The target is a DUF7508 domain-containing protein from an unclassified Halobaculum, possibly just one domain of it: MPIQKRWTKATVENVESRVPEGKGVYELKSFGELVFVGYSRFLRRDLAEVVGRQTPNYFRFQRVEYPEEARRVAARHFDRFVETNGSRPRWNTERP

The starting design is a 124-residue nanobody, numbered sequentially rather than by an antibody scheme: QVQLQQSGGGLVQAGGSLRLSCAASGRTDSIYATGWFRQAPGKEREFVGGIARIFESATYADSVRGRFTISRDDAKATVYLQMNSLKPEDTAVYYCATGKSVFPLDRPELYDIWGQGTQVTVSS

Structure prediction before any mutation:
């Protein structure tokens, strides 16, 4: 399935109510800018932790069936961002 | 409160290997990210690599990728830096650090608690 087009307000309550546990890709937005692209085997757990600690403004996610698919999709989104903006998302340390 | 105790290090010939340890004590279940940094005399501290709970694998600086490996033992609250194929330019004081924020891992100002440092010297 493609990543959600809509952004969800980044609160722990929204993560727990709207994000299923499972494998997928997620993106974070702050100050009108996409700041992070990542993948996870435990979307709900990991998004809840990052929202609570790093306090982005918004998140969105895409479920996938296989971990290798999650990484490839995240890498593709990362590459598209770099191609468009000339630099990595500010919170990414390296390519997924 | 978390405290970090480093061990390992020392003198090794080029091409050799060393394993550094970063053992945490205190409220170790609160540790979110661990980073490794190094600083040679007269140079700025540089990121070596790091690991966080939410990442599937560790992240490395380009200068050490393929030669250094980070692993962790959650039961011992310890993070390891395995350094292989060492070069004289790897000579530095190595620091481990933990922090509440994981993004990005390569910014030392985001880390709250620092280990004491351990010297690694790689001779020709």

Its CDR1 and CDR2 lie against a target helix bearing Asp46, Glu49, Val50 and Arg53, and CDR2 also reaches the target's Phe36, Arg41, Thr93 and Glu94. CDR3 runs from that helix to a target loop carrying Arg88, Trp91 and Thr93, where framework residues also make contact. All structures and outcomes here come from computation, not from experiment.

## Glycine at 104

Q: The binder's Pro104, in CDR3, rests against the target's Trp91 and Thr93. What does P104G do?

A: It is predicted to impair binding. The complex cannot be modelled reliably, but losing proline's ring plausibly loosens the loop.

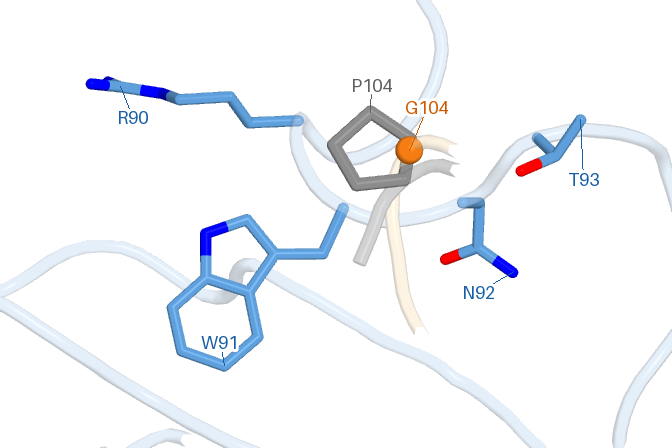
P104G beside target Arg90, Trp91, Asn92 and Thr93, with the old side chain gray, the new one orange and target residues blue. Dashes in these pictures mark polar contacts in a single prediction; the text follows the consensus of the predictions, so the two can differ.

## Glutamate at 53

Q: The binder's Arg53, in CDR2, only grazes the target's Glu49. How does R53E fare?

A: This variant is predicted to bind worse, and its placement is uncertain. A negative charge near Glu49 would probably be repelled.

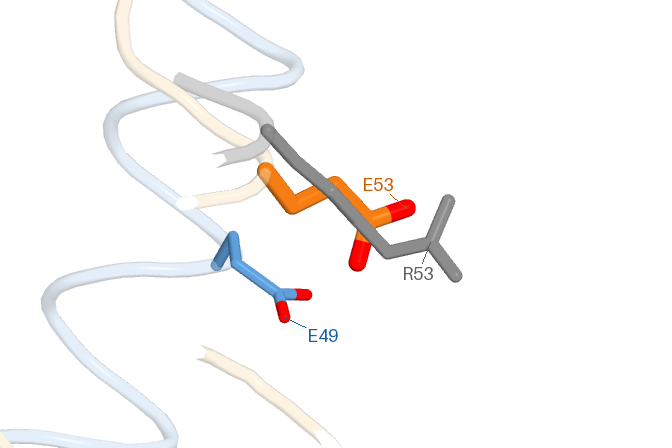
R53E beside target Glu49.

## Asparagine at 104

Q: What if P104N puts a polar side chain where the binder's proline meets target Trp91 and Thr93?

A: The mutation is computed to be unfavorable. No dependable structure emerges; like glycine, asparagine may leave the loop too flexible.

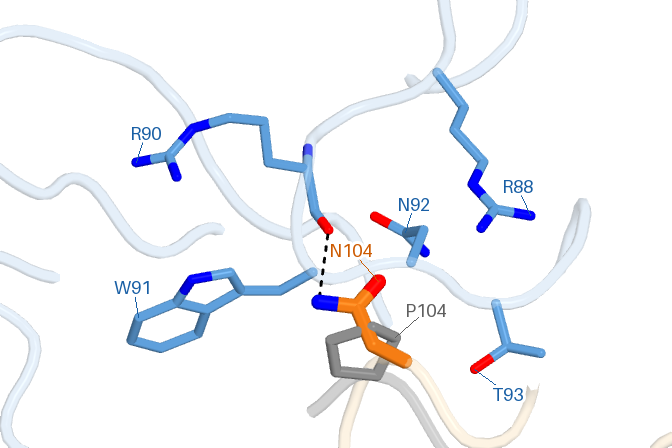
P104N near target Arg88 and Arg90 through Thr93.

## Phenylalanine at 102

Q: The binder's Val102, in CDR3, just brushes target Gln54. What comes of V102F?

A: It is predicted to improve binding, and the variant becomes the current lead. The ring lies across target Glu49, Val50 and Arg53, while the backbone hydrogen-bonds to Gln54. The binder's Tyr32 gains a hydrogen bond to target Arg53, and its Phe103 reaches target Leu28, though some CDR1 and CDR2 packing is lost. The ring likely covers helix surface that valine could not reach.

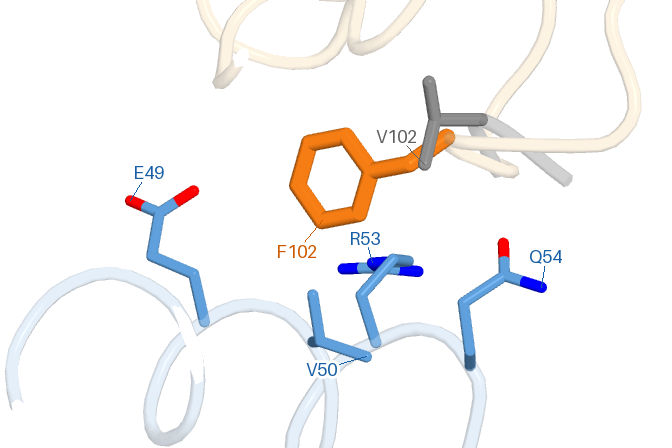
V102F beside target Glu49, Val50, Arg53 and Gln54.

## Tyrosine at 54

Q: With V102F carried forward, the binder's Ile54 in CDR2 leans on target Glu49. What about I54Y?

A: The variant is predicted to bind far worse. Its position on the target is unresolved, so crowding against the helix is only a guess.

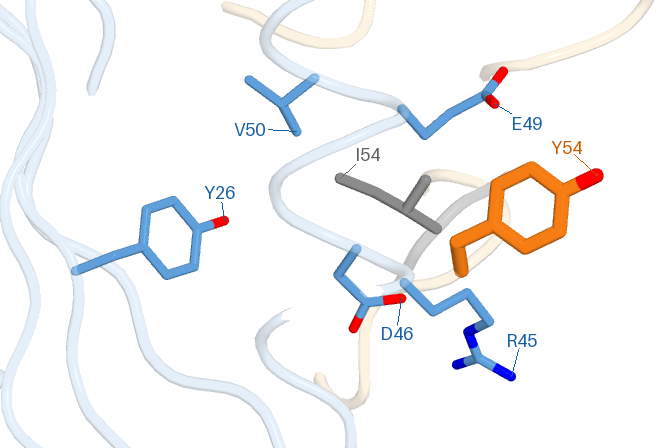
I54Y near target Tyr26, Arg45, Asp46, Glu49 and Val50.

## Histidine at 102

Q: The binder's Phe102 covers target Glu49, Val50 and Arg53. How does F102H compare?

A: The swap is predicted to be harmless but no improvement, so phenylalanine stays. Histidine loses Val50, hydrogen-bonds to Glu49, and keeps both the Arg53 contact and the backbone bond to Gln54. A flat ring seems to matter more here than hydrophobicity alone.

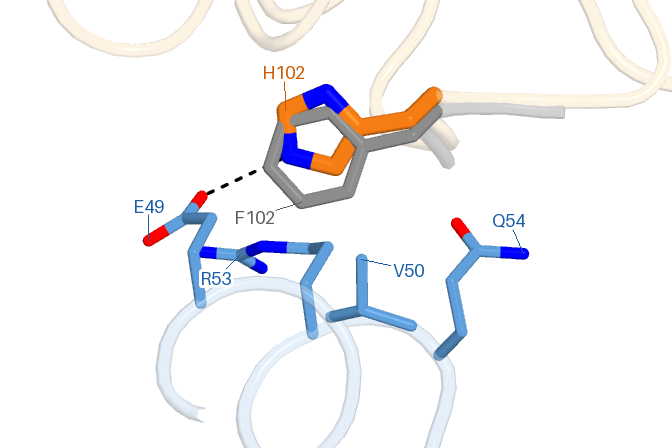
F102H beside target Glu49, Val50, Arg53 and Gln54.

## Glycine at 104, alongside Phe102

Q: In the current lead, the binder's Pro104 sits against target Trp91. What does P104G do in this setting?

A: It is predicted to be harmful. Glycine's backbone hydrogen-bonds to target Trp91 and Thr93, but the ring contact disappears, and the binder's Phe103 loses its backbone bond to target Gln54. The new bonds apparently cannot replace proline's shape and stiffness.

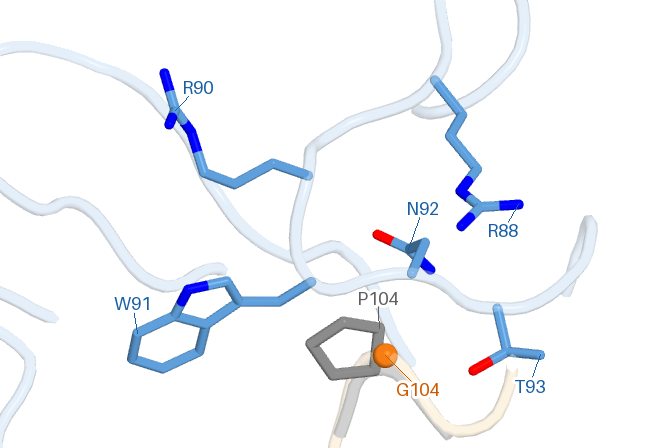
P104G in the Phe102 design, near target Arg88 and Arg90 through Thr93.

## Asparagine at 104, alongside Phe102

Q: And if P104N replaces that same proline against target Trp91?

A: This variant is predicted to bind worse. Asparagine touches Trp91 and hydrogen-bonds to the target backbone at Arg90 and Trp91, yet the binder's Phe103 again loses its bond to target Gln54. Proline may be holding its neighbor in position.

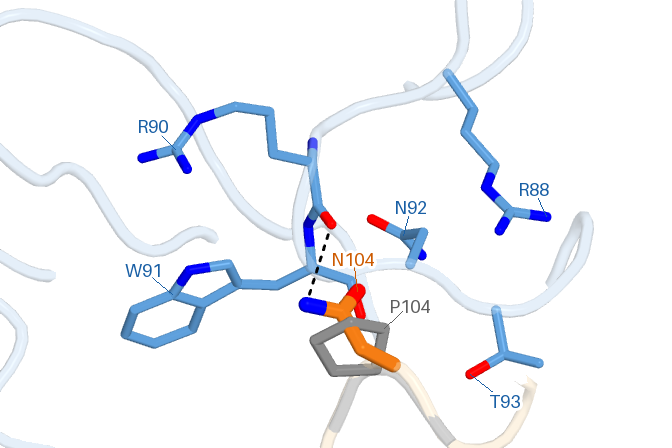
P104N in the Phe102 design, near target Arg88 and Arg90 through Thr93.

## Aspartate at 32

Q: The binder's Tyr32, in CDR1, lies against target Arg53 and hydrogen-bonds to it. What follows from Y32D?

A: Predicted binding is about the same, and the current lead stands. Aspartate keeps the contact and forms a salt bridge with target Arg53. The binder's own Arg53 also ends up near that arginine, and their repulsion might offset any gain.

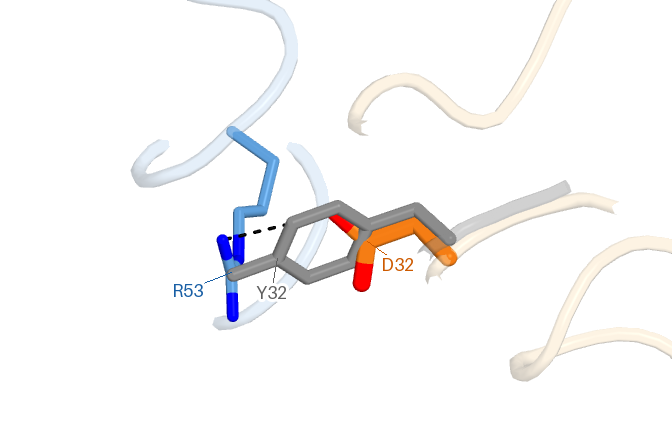
Y32D beside target Arg53.

## Leucine at 107

Q: The binder's Arg107, in CDR3, has no lasting contact with the target. What is the effect of R107L?

A: It is computed to be neutral and is not kept. Leucine makes no consistent contact either, suggesting that this charge contributes little.

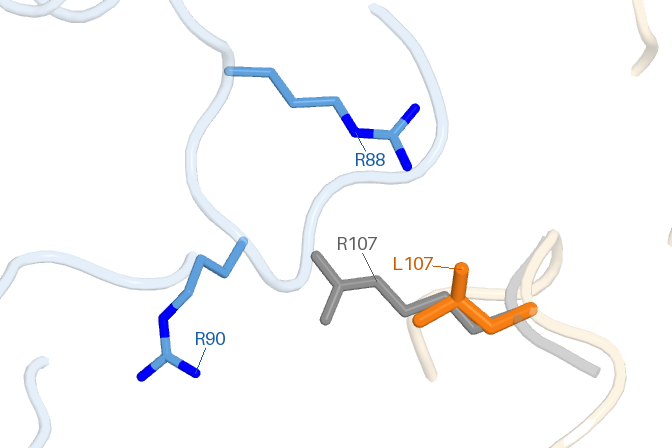
R107L with target Arg88 and Arg90.

## Leucine at 56

Q: The binder's Glu56, in CDR2, forms a salt bridge with target Arg41. How does E56L do?

A: The mutation is predicted to impair binding. Leucine only skims Arg41, and the lost charge pairing is the likely cost.

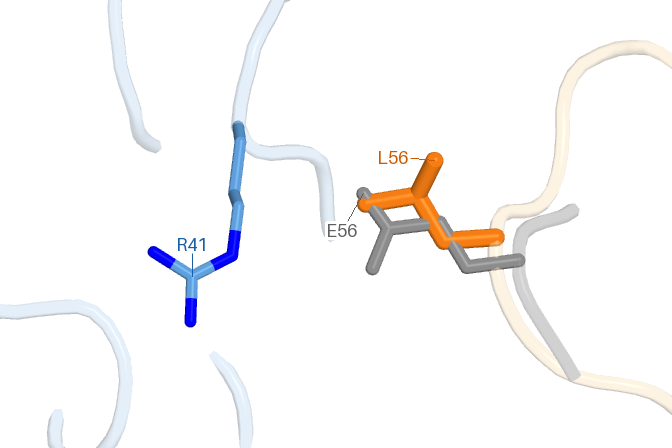
E56L beside target Arg41.

## Tryptophan at 107

Q: What happens when R107W puts a large ring in place of the binder's uninvolved Arg107?

A: It is computed to be unfavorable. Tryptophan just grazes target Arg90. The binder's Tyr32 loses its hydrogen bond to target Arg53, while its Lys100 and Asp106 gain bonds to the target. These contacts do not clearly explain the result.

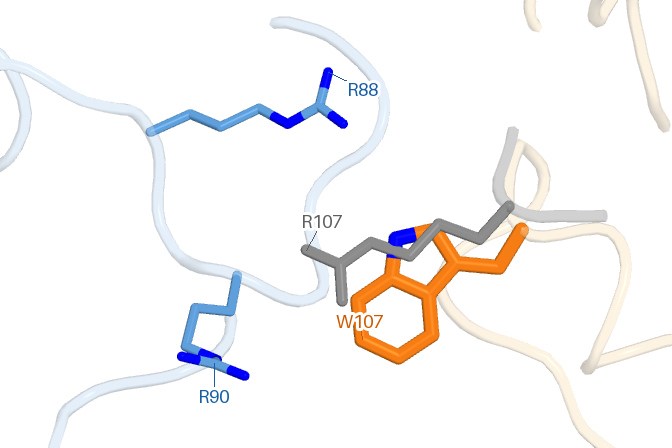
R107W with target Arg88 and Arg90.

## Tryptophan at 104

Q: The binder's Pro104 meets target Trp91 with a small ring. What about the larger one introduced by P104W?

A: The variant is predicted to bind much worse, with no trustworthy arrangement of the complex. Tryptophan probably adds crowding to the loss of proline's rigidity.

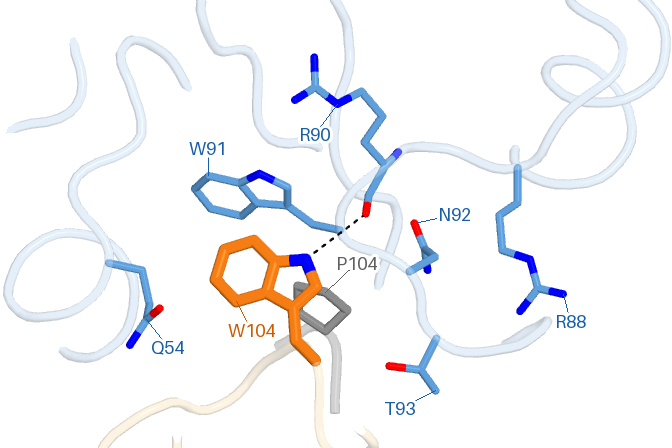
P104W near target Gln54, Arg88 and Arg90 through Thr93.

## Phenylalanine at 106

Q: The binder's Asp106, in CDR3, forms a salt bridge with target Arg88 and touches Thr93. What does D106F bring?

A: It is predicted to be very harmful. Phenylalanine still touches Thr93 but cannot form the salt bridge, which suggests that this charge pair is an important anchor.

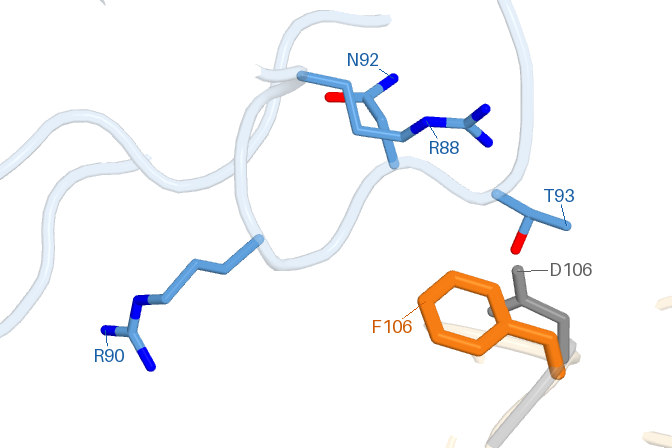
D106F near target Arg88, Arg90, Asn92 and Thr93.

## Arginine at 59

Q: The binder's Thr59, in CDR2, nestles against target Thr93 and Glu94, hydrogen-bonding to the latter. How does T59R turn out?

A: This variant is predicted to bind worse. Arginine keeps both neighbors and forms a salt bridge with Glu94, so the contacts offer no obvious explanation. The binder's Arg65 already pairs with Glu94 in the current lead, and another positive charge may be superfluous.

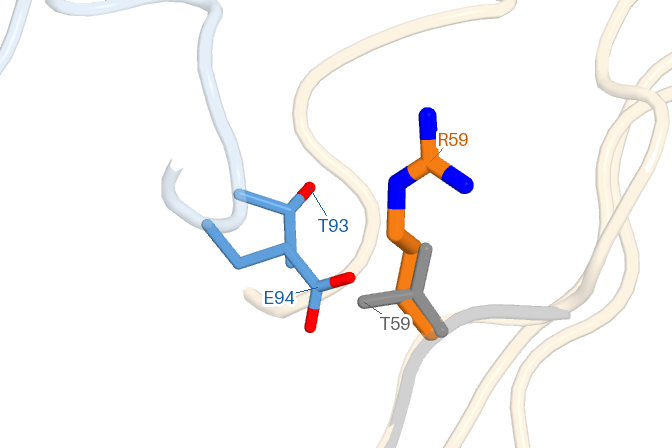
T59R beside target Thr93 and Glu94.

## Leucine at 32

Q: The binder's Tyr32 offers target Arg53 both a ring and a hydrogen bond. What does Y32L do?

A: The mutation is predicted to be helpful, and this variant becomes the current lead. Leucine stays against target Arg53 without the hydrogen bond, even though the binder's Arg53 draws near that like charge. Since aspartate brought no gain, a compact nonpolar side chain may best suit the arginine's hydrocarbon stem, though the contacts do not settle it.

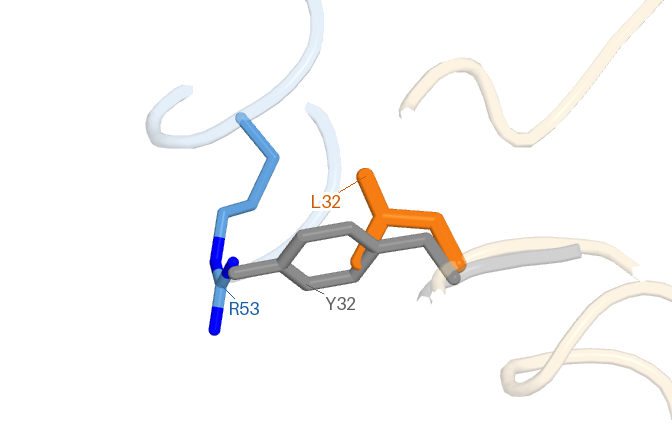
Y32L beside target Arg53.

## Arginine at 100

Q: In the lead carrying Y32L/V102F, the binder's Lys100 in CDR3 makes only glancing contact with target Arg53. What about K100R?

A: It is predicted to leave binding essentially unchanged, so lysine stays. Arginine keeps the same charge and the same marginal contact.

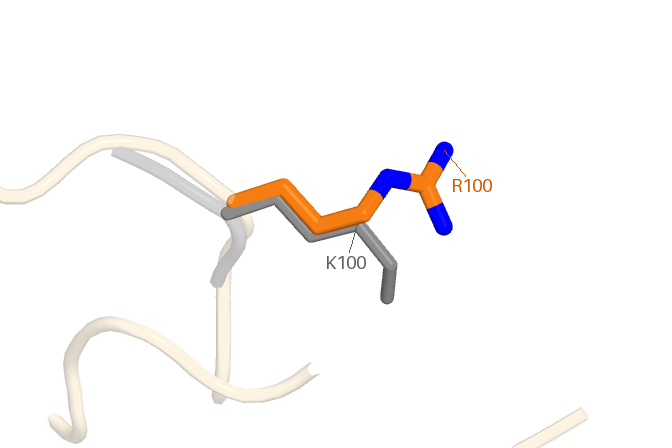
K100R, with no target residue close enough to be drawn.

## What this target wants

The best design overall carries Y32L/V102F. It is predicted to bind far better than the starting design, and its interface is modelled with confidence: QVQLQQSGGGLVQAGGSLRLSCAASGRTDSILATGWFRQAPGKEREFVGGIARIFESATYADSVRGRFTISRDDAKATVYLQMNSLKPEDTAVYYCATGKSFFPLDRPELYDIWGQGTQVTVSS

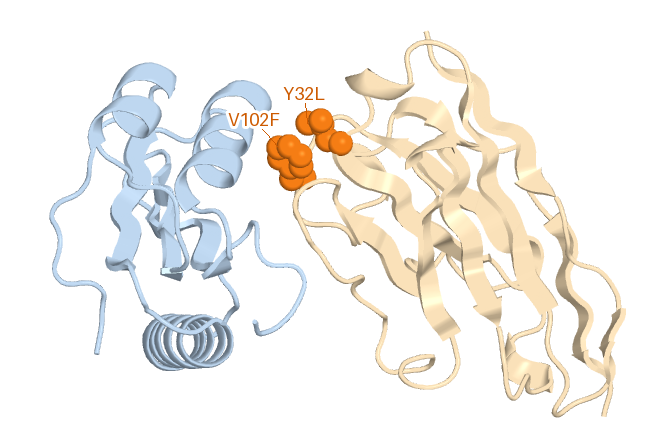
The whole final complex, with the target pale blue, the binder pale orange and the side chains that differ from the start as orange spheres.

Along the target helix, the predictions favor a flat ring at binder position 102, phenylalanine or histidine, over Glu49 and Arg53. They favor leucine at 32 against target Arg53, isoleucine over tyrosine at 54, and arginine over glutamate at 53, which ends up in a salt bridge with target Glu49. The binder's Phe103, never varied, spans target Leu28, Phe36, Val50, Gln54 and Trp91.

Along the target's loops, they favor proline at binder position 104 against Trp91, a small threonine at 59 beside Thr93 and Glu94, and acidic side chains at 56 and 106 facing Arg41 and Arg88. The binder's Phe47 and Leu105 against Thr93, and its Arg65 paired with Glu94, also contribute contacts but are untested.

The predictions argue against replacing the proline, making either acid hydrophobic, putting arginine at 59, or introducing bulky rings at 54 or 107. Added hydrogen bonds and salt bridges do not by themselves improve predicted binding; the gains come from nonpolar side chains set against the helix.